The target was dCTP deaminase, with the sequence: MVASTDVLDGIVHEPTQTEGRGVDLTVSEVYEITGPGRVDFGGGELEAAELSPHESGKRNADDDYEWWTLDAGQYLLEYNESIAAEAATVTLQTRDELLARGAFHPTLRLTTLDRVPLSVGGAGLTLKENARVSTVVDIER

The starting nanobody, numbered sequentially along its chain like the target, was: QVQLQESGGGLVQPGGSLRLSCAASGTIRRNSLMGWYRQAPGKERELVASIAGPEYTNYAESVEGRFTISRDNVKNTLYLQMNSLKPEDTAMYYCRDYKTNSWGQGTQVTVSS

Co-folded model of the target and the binder:
Amino acid sequence: MVASTDVLDGIVHEPTQTEGRGVDLTVSEVYEITGPGRVDFGGGELEAAELSPHESGKRNADDDYEWWTLDAGQYLLEYNESIAAEAATVTLQTRDELLARGAFHPTLRLTTLDRVPLSVGGAGLTLKENARVSTVVDIER
Amino acid sequence: QVQLQESGGGLVQPGGSLRLSCAASGTIRRNSLMGWYRQAPGKERELVASIAGPEYTNYAESVEGRFTISRDNVKNTLYLQMNSLKPEDTAMYYCRDYKTNSWGQGTQVTVSS
């Protein structure tokens, strides 16, 4: 079953992103967590973590694209895409190609595509600008 | 923060061509997603075309084959080449930077005999 792209805004290239078992989402920014947050029971003492954009760079001087070079650790992904349809809930999984290369995030059910955590394994990972990193596998309206 | 300024609109006959430009003041990532939208009177704003890298473009079905989106990262400028224009293409055209959700003020395109 292939999820529909009509609930998403900011699709980079529809034919490429719909080749597989769902709609692949693309990375626009990678963040490092540079200071701790706080989580409570009641909600009145919540505090956001401090974030800093991870710098990208060219692999070769003549390249047209930059890459994020990520050491092992925890990051936050920001997507080019957002949920445009009111009250839509998407099920989001790590793209299979990312899993095969030692990085993952939880399967999530989301009504908004806020930043999503990414755990990067011990060998690290390189991500190209606009790399496909997650897959929407189901949409509930 | 990014500021966007559209230009190149105007009055053109059916079958004619126009090239819209969107100059950005501020830093835009080279291969970030950018797009052109349009809004005709009484209608919702709709996506016309978008581009992320030089090879990744999307087009609305109504303009595919007639319009070409491109960007010049040196000049920090987004373009829309519009060929074979039709009266249905009459609208205010807006440039968008998706990352900052920034919009320009628009440039009017009017296709009329």

All structures and effects described here came from computational modelling of the interface, and none was measured in an experiment.

## Candidate 1: position 56

Glutamine in place of Tyr56, in the binder's CDR2, was predicted to be helpful. The tyrosine had rested against target His13, whereas glutamine lay against target Val12 and Tyr65 and hydrogen-bonded to Asn130. A slimmer, flexible side chain with an amide tip apparently suited this partly polar surface. This candidate became the template.

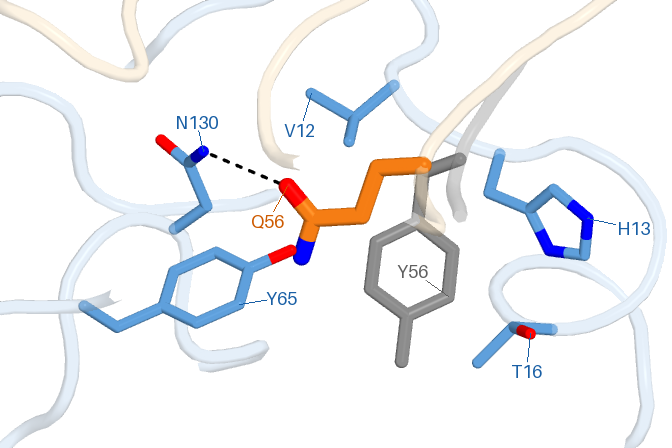
Glutamine in place of Tyr56 near target Val12, His13, Tyr65 and Asn130, with the old side chain gray, the new one orange and target residues blue. The close-ups each come from a single predicted structure, whose polar contacts are dashed; a bond that most other predictions lack is treated as absent in the text.

## Candidate 2: positions 29 and 53

Methionine in place of Arg29 (CDR1), together with serine in place of Gly53 (CDR2), was predicted to be very harmful. Arginine had formed salt bridges with target Glu29 and Glu129, but uncharged methionine only grazed Glu29. Ser53 found no lasting contact, and nearby Pro54 and Gln56 left target Tyr65. Either mutation could have been responsible.

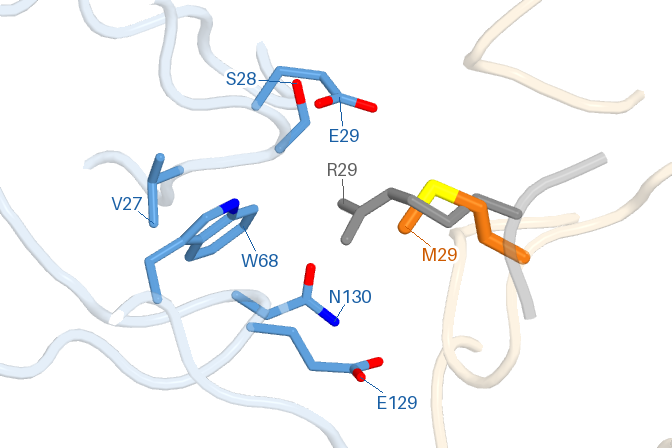
Methionine in place of Arg29, near target Ser28, Glu29 and Glu129.

## Candidate 3: positions 31 and 33

Two CDR1 mutations, histidine in place of Asn31 and alanine in place of Leu33, were together predicted to be severely harmful. Asparagine had hydrogen-bonded to target Glu129 and the Asp64 backbone, while leucine had covered target Gly10. The pair could not be placed reliably on the target, so their separate effects remained unknown.

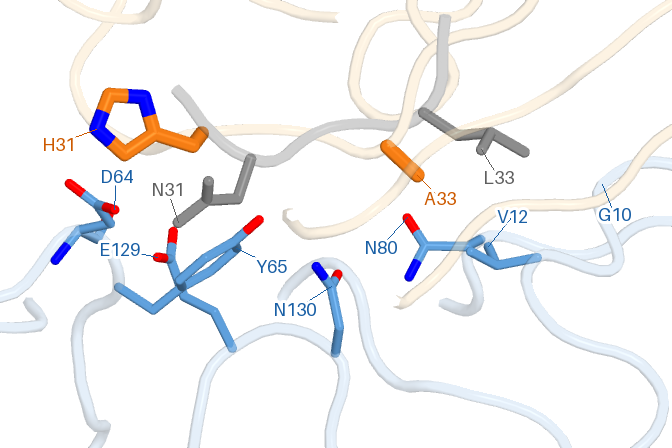
Histidine in place of Asn31 and alanine in place of Leu33, near target Gly10, Asp64, Glu129 and Asn130.

## Candidate 4: positions 30 and 96

With lysine in place of Arg30 (CDR1) and glutamate in place of Arg96 (CDR3), the predicted effect was strongly harmful. No dependable binding arrangement emerged. Lysine kept the positive charge that had sat near target Lys58, and glutamate replaced the salt-bridge partner of target Asp9 with another acid. That charge reversal was a plausible but unproven cause.

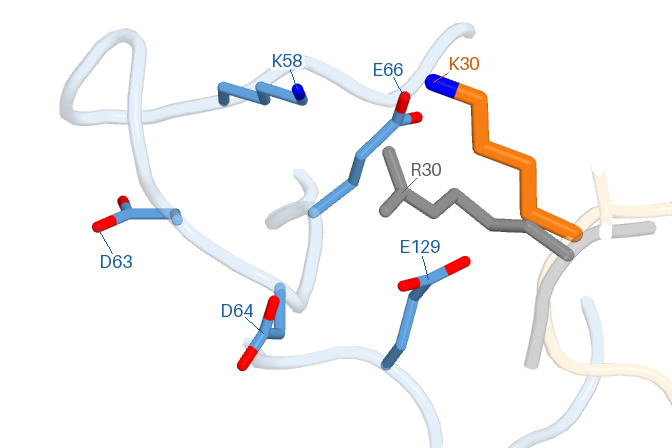
Lysine in place of Arg30, overlaid on the template's pose, near target Lys58, Asp64 and Glu66.

## Candidate 5: position 31

Proline in place of Asn31 was predicted to be highly harmful. The hydrogen bonds from this position to target Asp64, Glu129 and Asn130 vanished, leaving only a faint touch on Glu129. Proline has no hydrogen-bond donor and constrains the backbone, which may have reshaped CDR1. Binder Arg30 found a salt bridge with target Glu29, but that did not compensate.

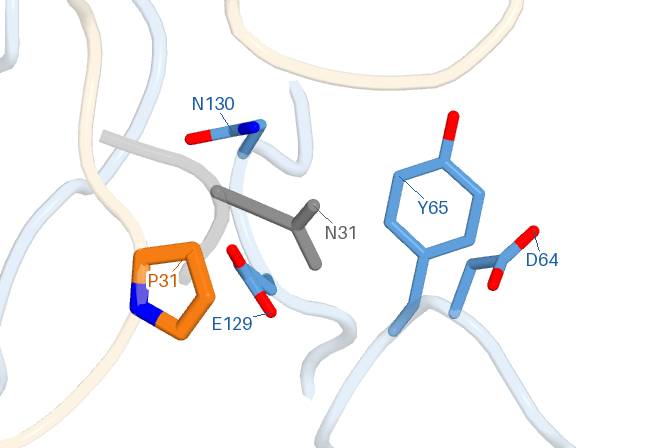
Proline in place of Asn31, near target Asp64, Tyr65, Glu129 and Asn130.

## Candidate 6: position 58

Tryptophan in place of Asn58, in CDR2, came out as harmful in the prediction. Asparagine had hydrogen-bonded to the backbone of target Ile11, Val12 and Glu14, whereas the large ring merely brushed Val12 and Glu14. This stretch seemed to favor polar partners over aromatic bulk.

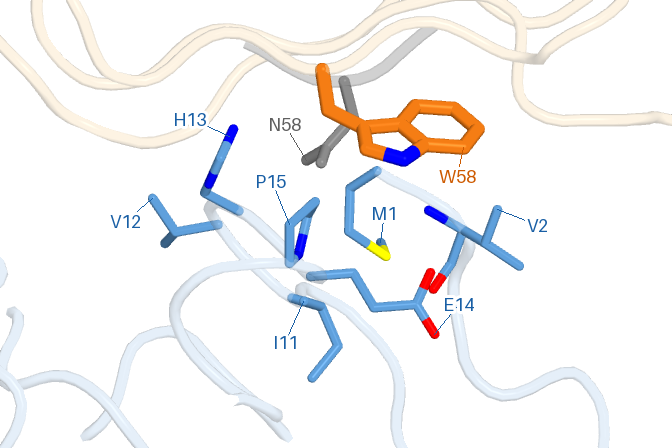
Tryptophan in place of Asn58, near target Ile11, Val12 and Glu14.

## Candidate 7: position 98

Aspartate in place of Tyr98, in CDR3, was predicted to be very harmful. The ring had lain over target Gly10, which aspartate hardly reached. The salt bridges from binder Arg96 to target Asp9 and from binder Lys99 to target Glu29 also disappeared. Losing the ring while adding negative charge near Asp9 probably unsettled the loop.

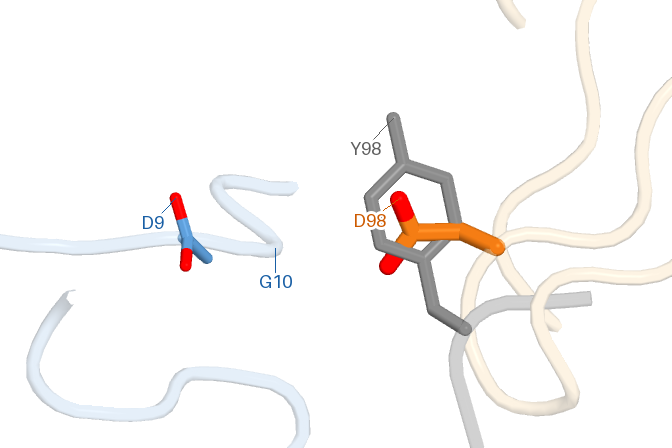
Aspartate in place of Tyr98, near target Asp9 and Gly10.

## Candidate 8: positions 32 and 58

Alanine in place of Ser32 (CDR1), combined with arginine in place of Asn58, was predicted to be helpful. Position 58 traded its hydrogen bonds to the target backbone for packing against Ile11 and a salt bridge with Glu14, and binder Leu33 gained contact with target Val12. Neither residue at position 32 held a stable contact, making arginine the likelier contributor, although alanine could have acted indirectly. Both mutations entered the template.

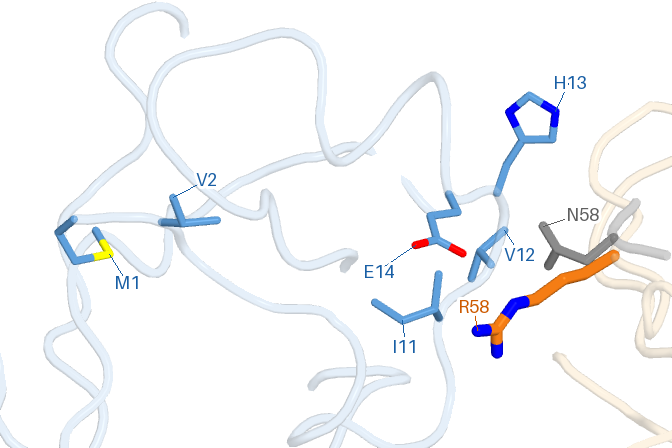
Arginine in place of Asn58, near target Ile11, Val12 and Glu14.

## Candidate 9: position 31

The prediction for glutamine in place of Asn31 was harmful. Glutamine still hydrogen-bonded to the target Asp64 backbone, but its bond to Glu129 now involved backbone atoms. Binder Pro54 lost contact with target Asp64, and binder Gln56 switched its hydrogen bond from target Asn130 to Tyr65. The extra methylene seemed to disturb a closely fitted network.

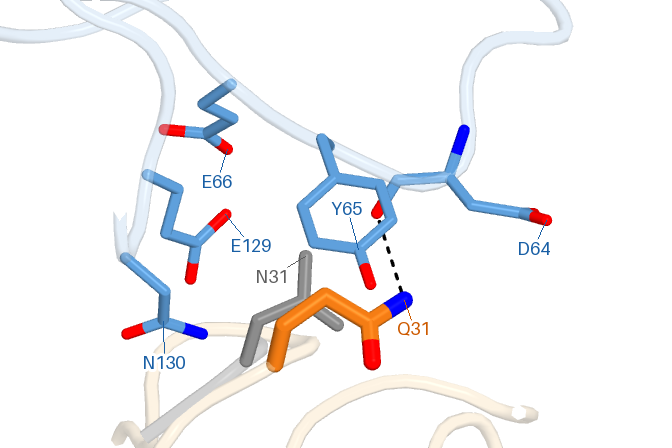
Glutamine in place of Asn31, near target Asp64, Tyr65, Glu129 and Asn130.

## Candidate 10: positions 30 and 52

Leucine in place of both Arg30 and Ala52 (CDR2) was predicted to be severely harmful. Arginine had been close to target Lys58, and alanine had fitted against target Val12. The mutant had no trustworthy modelled position. Crowding at Val12 was one possible cause, and a nonpolar residue among the charges around position 30 was another.

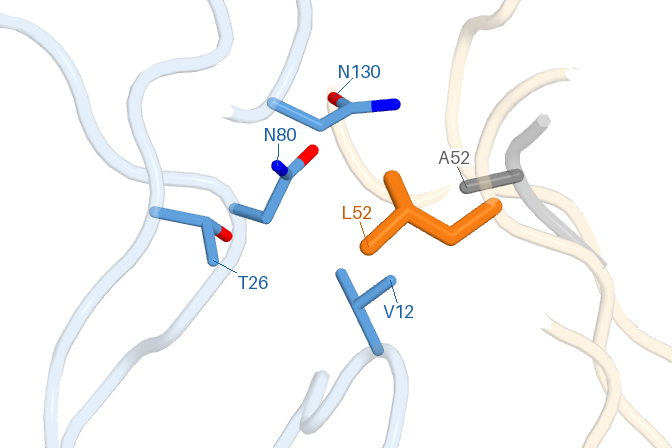
Leucine in place of Ala52, overlaid on the template's pose, near target Val12, Asn80 and Asn130.

## Candidate 11: position 50

Alanine in place of Ser50, in CDR2, was predicted to be strongly harmful. Serine had only skimmed target Ile11, and alanine skimmed Val12, so the direct contacts did not explain the size of the loss. Binder Gln56 and Arg58 lost their packing on target Val12 and Ile11, respectively, suggesting that the hydroxyl had helped organize its neighbors.

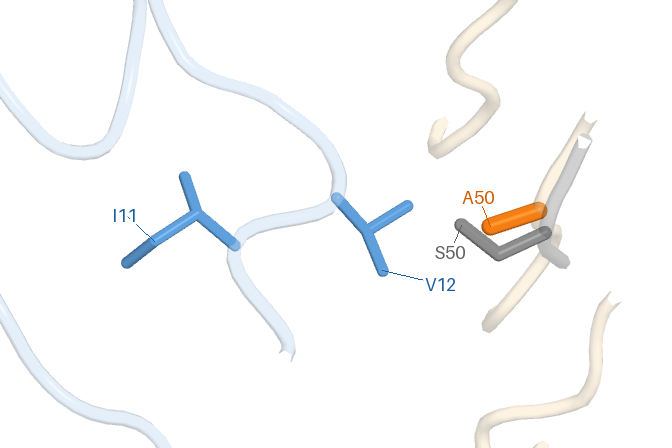
Alanine in place of Ser50, near target Ile11 and Val12.

## Candidate 12: positions 30 and 101

Histidine in place of Arg30, along with aspartate in place of Asn101 (CDR3), was predicted to be helpful. The mostly neutral histidine removed the like-charge pairing with target Lys58, lay against target Tyr65 and Glu66, and hydrogen-bonded to Glu129. Binder Arg29 also gained a hydrogen bond to target Asn130. Position 101 had no persistent contact before or after, so histidine offered the clearer explanation, though it was never tested alone. The template took on both mutations.

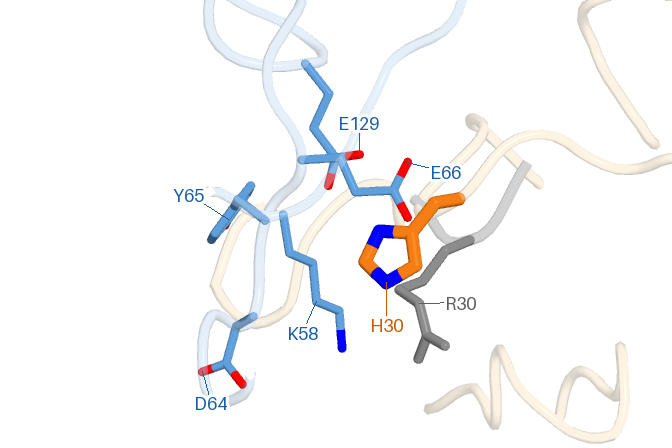
Histidine in place of Arg30, near target Lys58, Tyr65, Glu66 and Glu129.

## Candidate 13: position 29

For asparagine in place of Arg29, the predicted effect was very harmful. Arginine had rested on target Ser28 and Trp68, paired with Glu129, and hydrogen-bonded to Asn130 and the Ser28 backbone. With asparagine, no convincing complex was found. As with methionine earlier, the missing charge and guanidinium hydrogen bonds probably mattered.

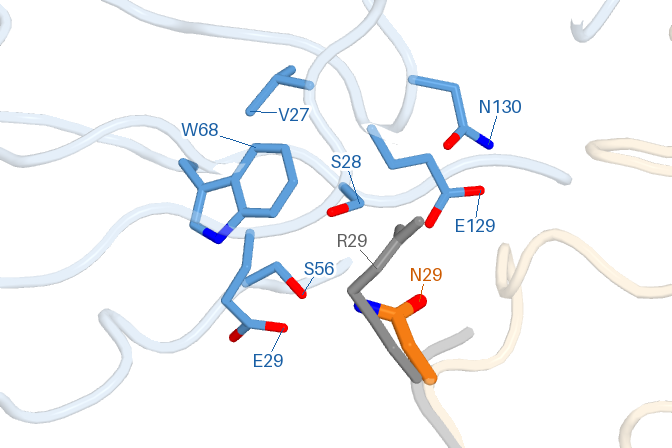
Asparagine in place of Arg29, overlaid on the template's pose, near target Ser28, Trp68, Glu129 and Asn130.

## Candidate 14: positions 31 and 58

Glycine in place of both Asn31 and Arg58 was predicted to be harmful. The bonds from position 31 to target Asp64 and Glu129 were lost, as was the salt bridge from position 58 to target Glu14. The glycines' backbones hydrogen-bonded to target Asn130 and Val12, perhaps limiting the damage, which could not be assigned to either mutation alone.

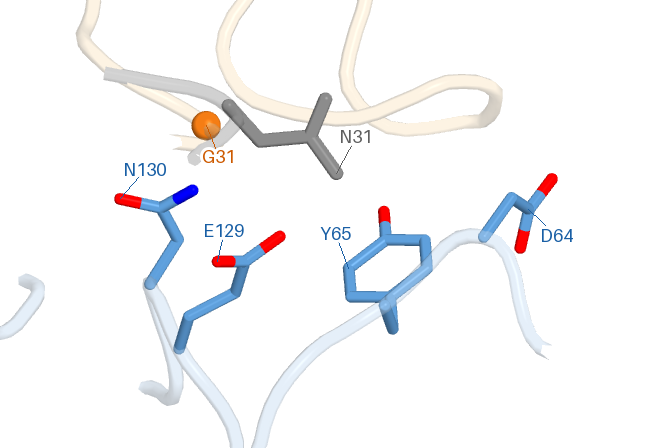
Glycine in place of Asn31, near target Asp64, Glu129 and Asn130.

## Candidate 15: position 98

Valine in place of Tyr98 was predicted to be harmful. It made only glancing contact with target Gly10 and Asn80, and the salt bridges from binder Lys99 to target Glu29 and from binder Arg29 to target Glu129 were lost. Like aspartate, valine seemed too short to replace the flat ring over Gly10.

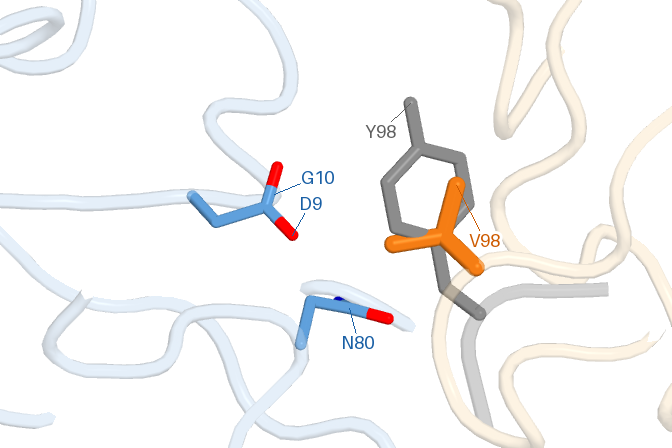
Valine in place of Tyr98, near target Asp9, Gly10 and Asn80.

## What the target asked of a binder

The best design was candidate 12, carrying His30, Ala32, Gln56, Arg58 and Asp101. It was predicted to be far better than the starting nanobody and had a confidently modelled interface.

Its sequence was: QVQLQESGGGLVQPGGSLRLSCAASGTIRHNALMGWYRQAPGKERELVASIAGPEQTRYAESVEGRFTISRDNVKNTLYLQMNSLKPEDTAMYYCRDYKTDSWGQGTQVTVSS

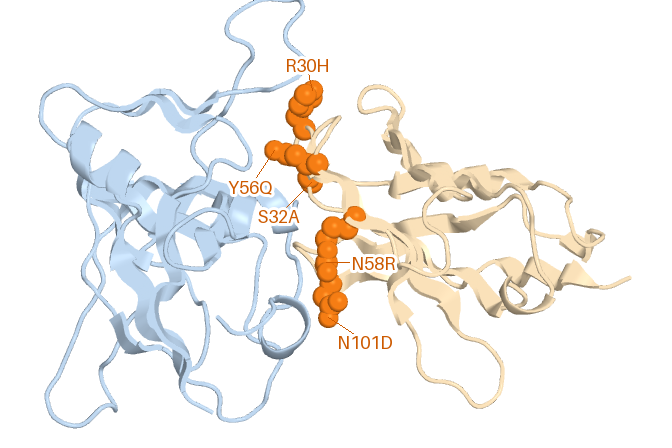
The whole final complex, with the target pale blue, the binder pale orange and side chains that differ from the start as orange spheres.

The predictions favored positive binder residues facing the target's acids: Arg29 at Glu129, Arg58 at Glu14, Arg96 at Asp9, and Lys99 at Glu29 and Glu78. Near target Lys58, they favored a neutral, polar ring, histidine, at binder position 30. Binder Asn31 supplied a short amide for target Asp64 and Glu129, and no replacement matched it.

Around target Gly10, Val12 and Tyr65, the modelled interface relied on close packing from binder Leu33, Ala52, Pro54, Gln56 and the ring of Tyr98. The predictions argued against removing the charge at binder position 29, lengthening or stiffening 31, placing a bulky aromatic at 58, shrinking 98, or dropping the hydroxyl of Ser50. An acid at 96 and extra bulk at 52 also looked unfavorable, though each was tried only alongside another mutation.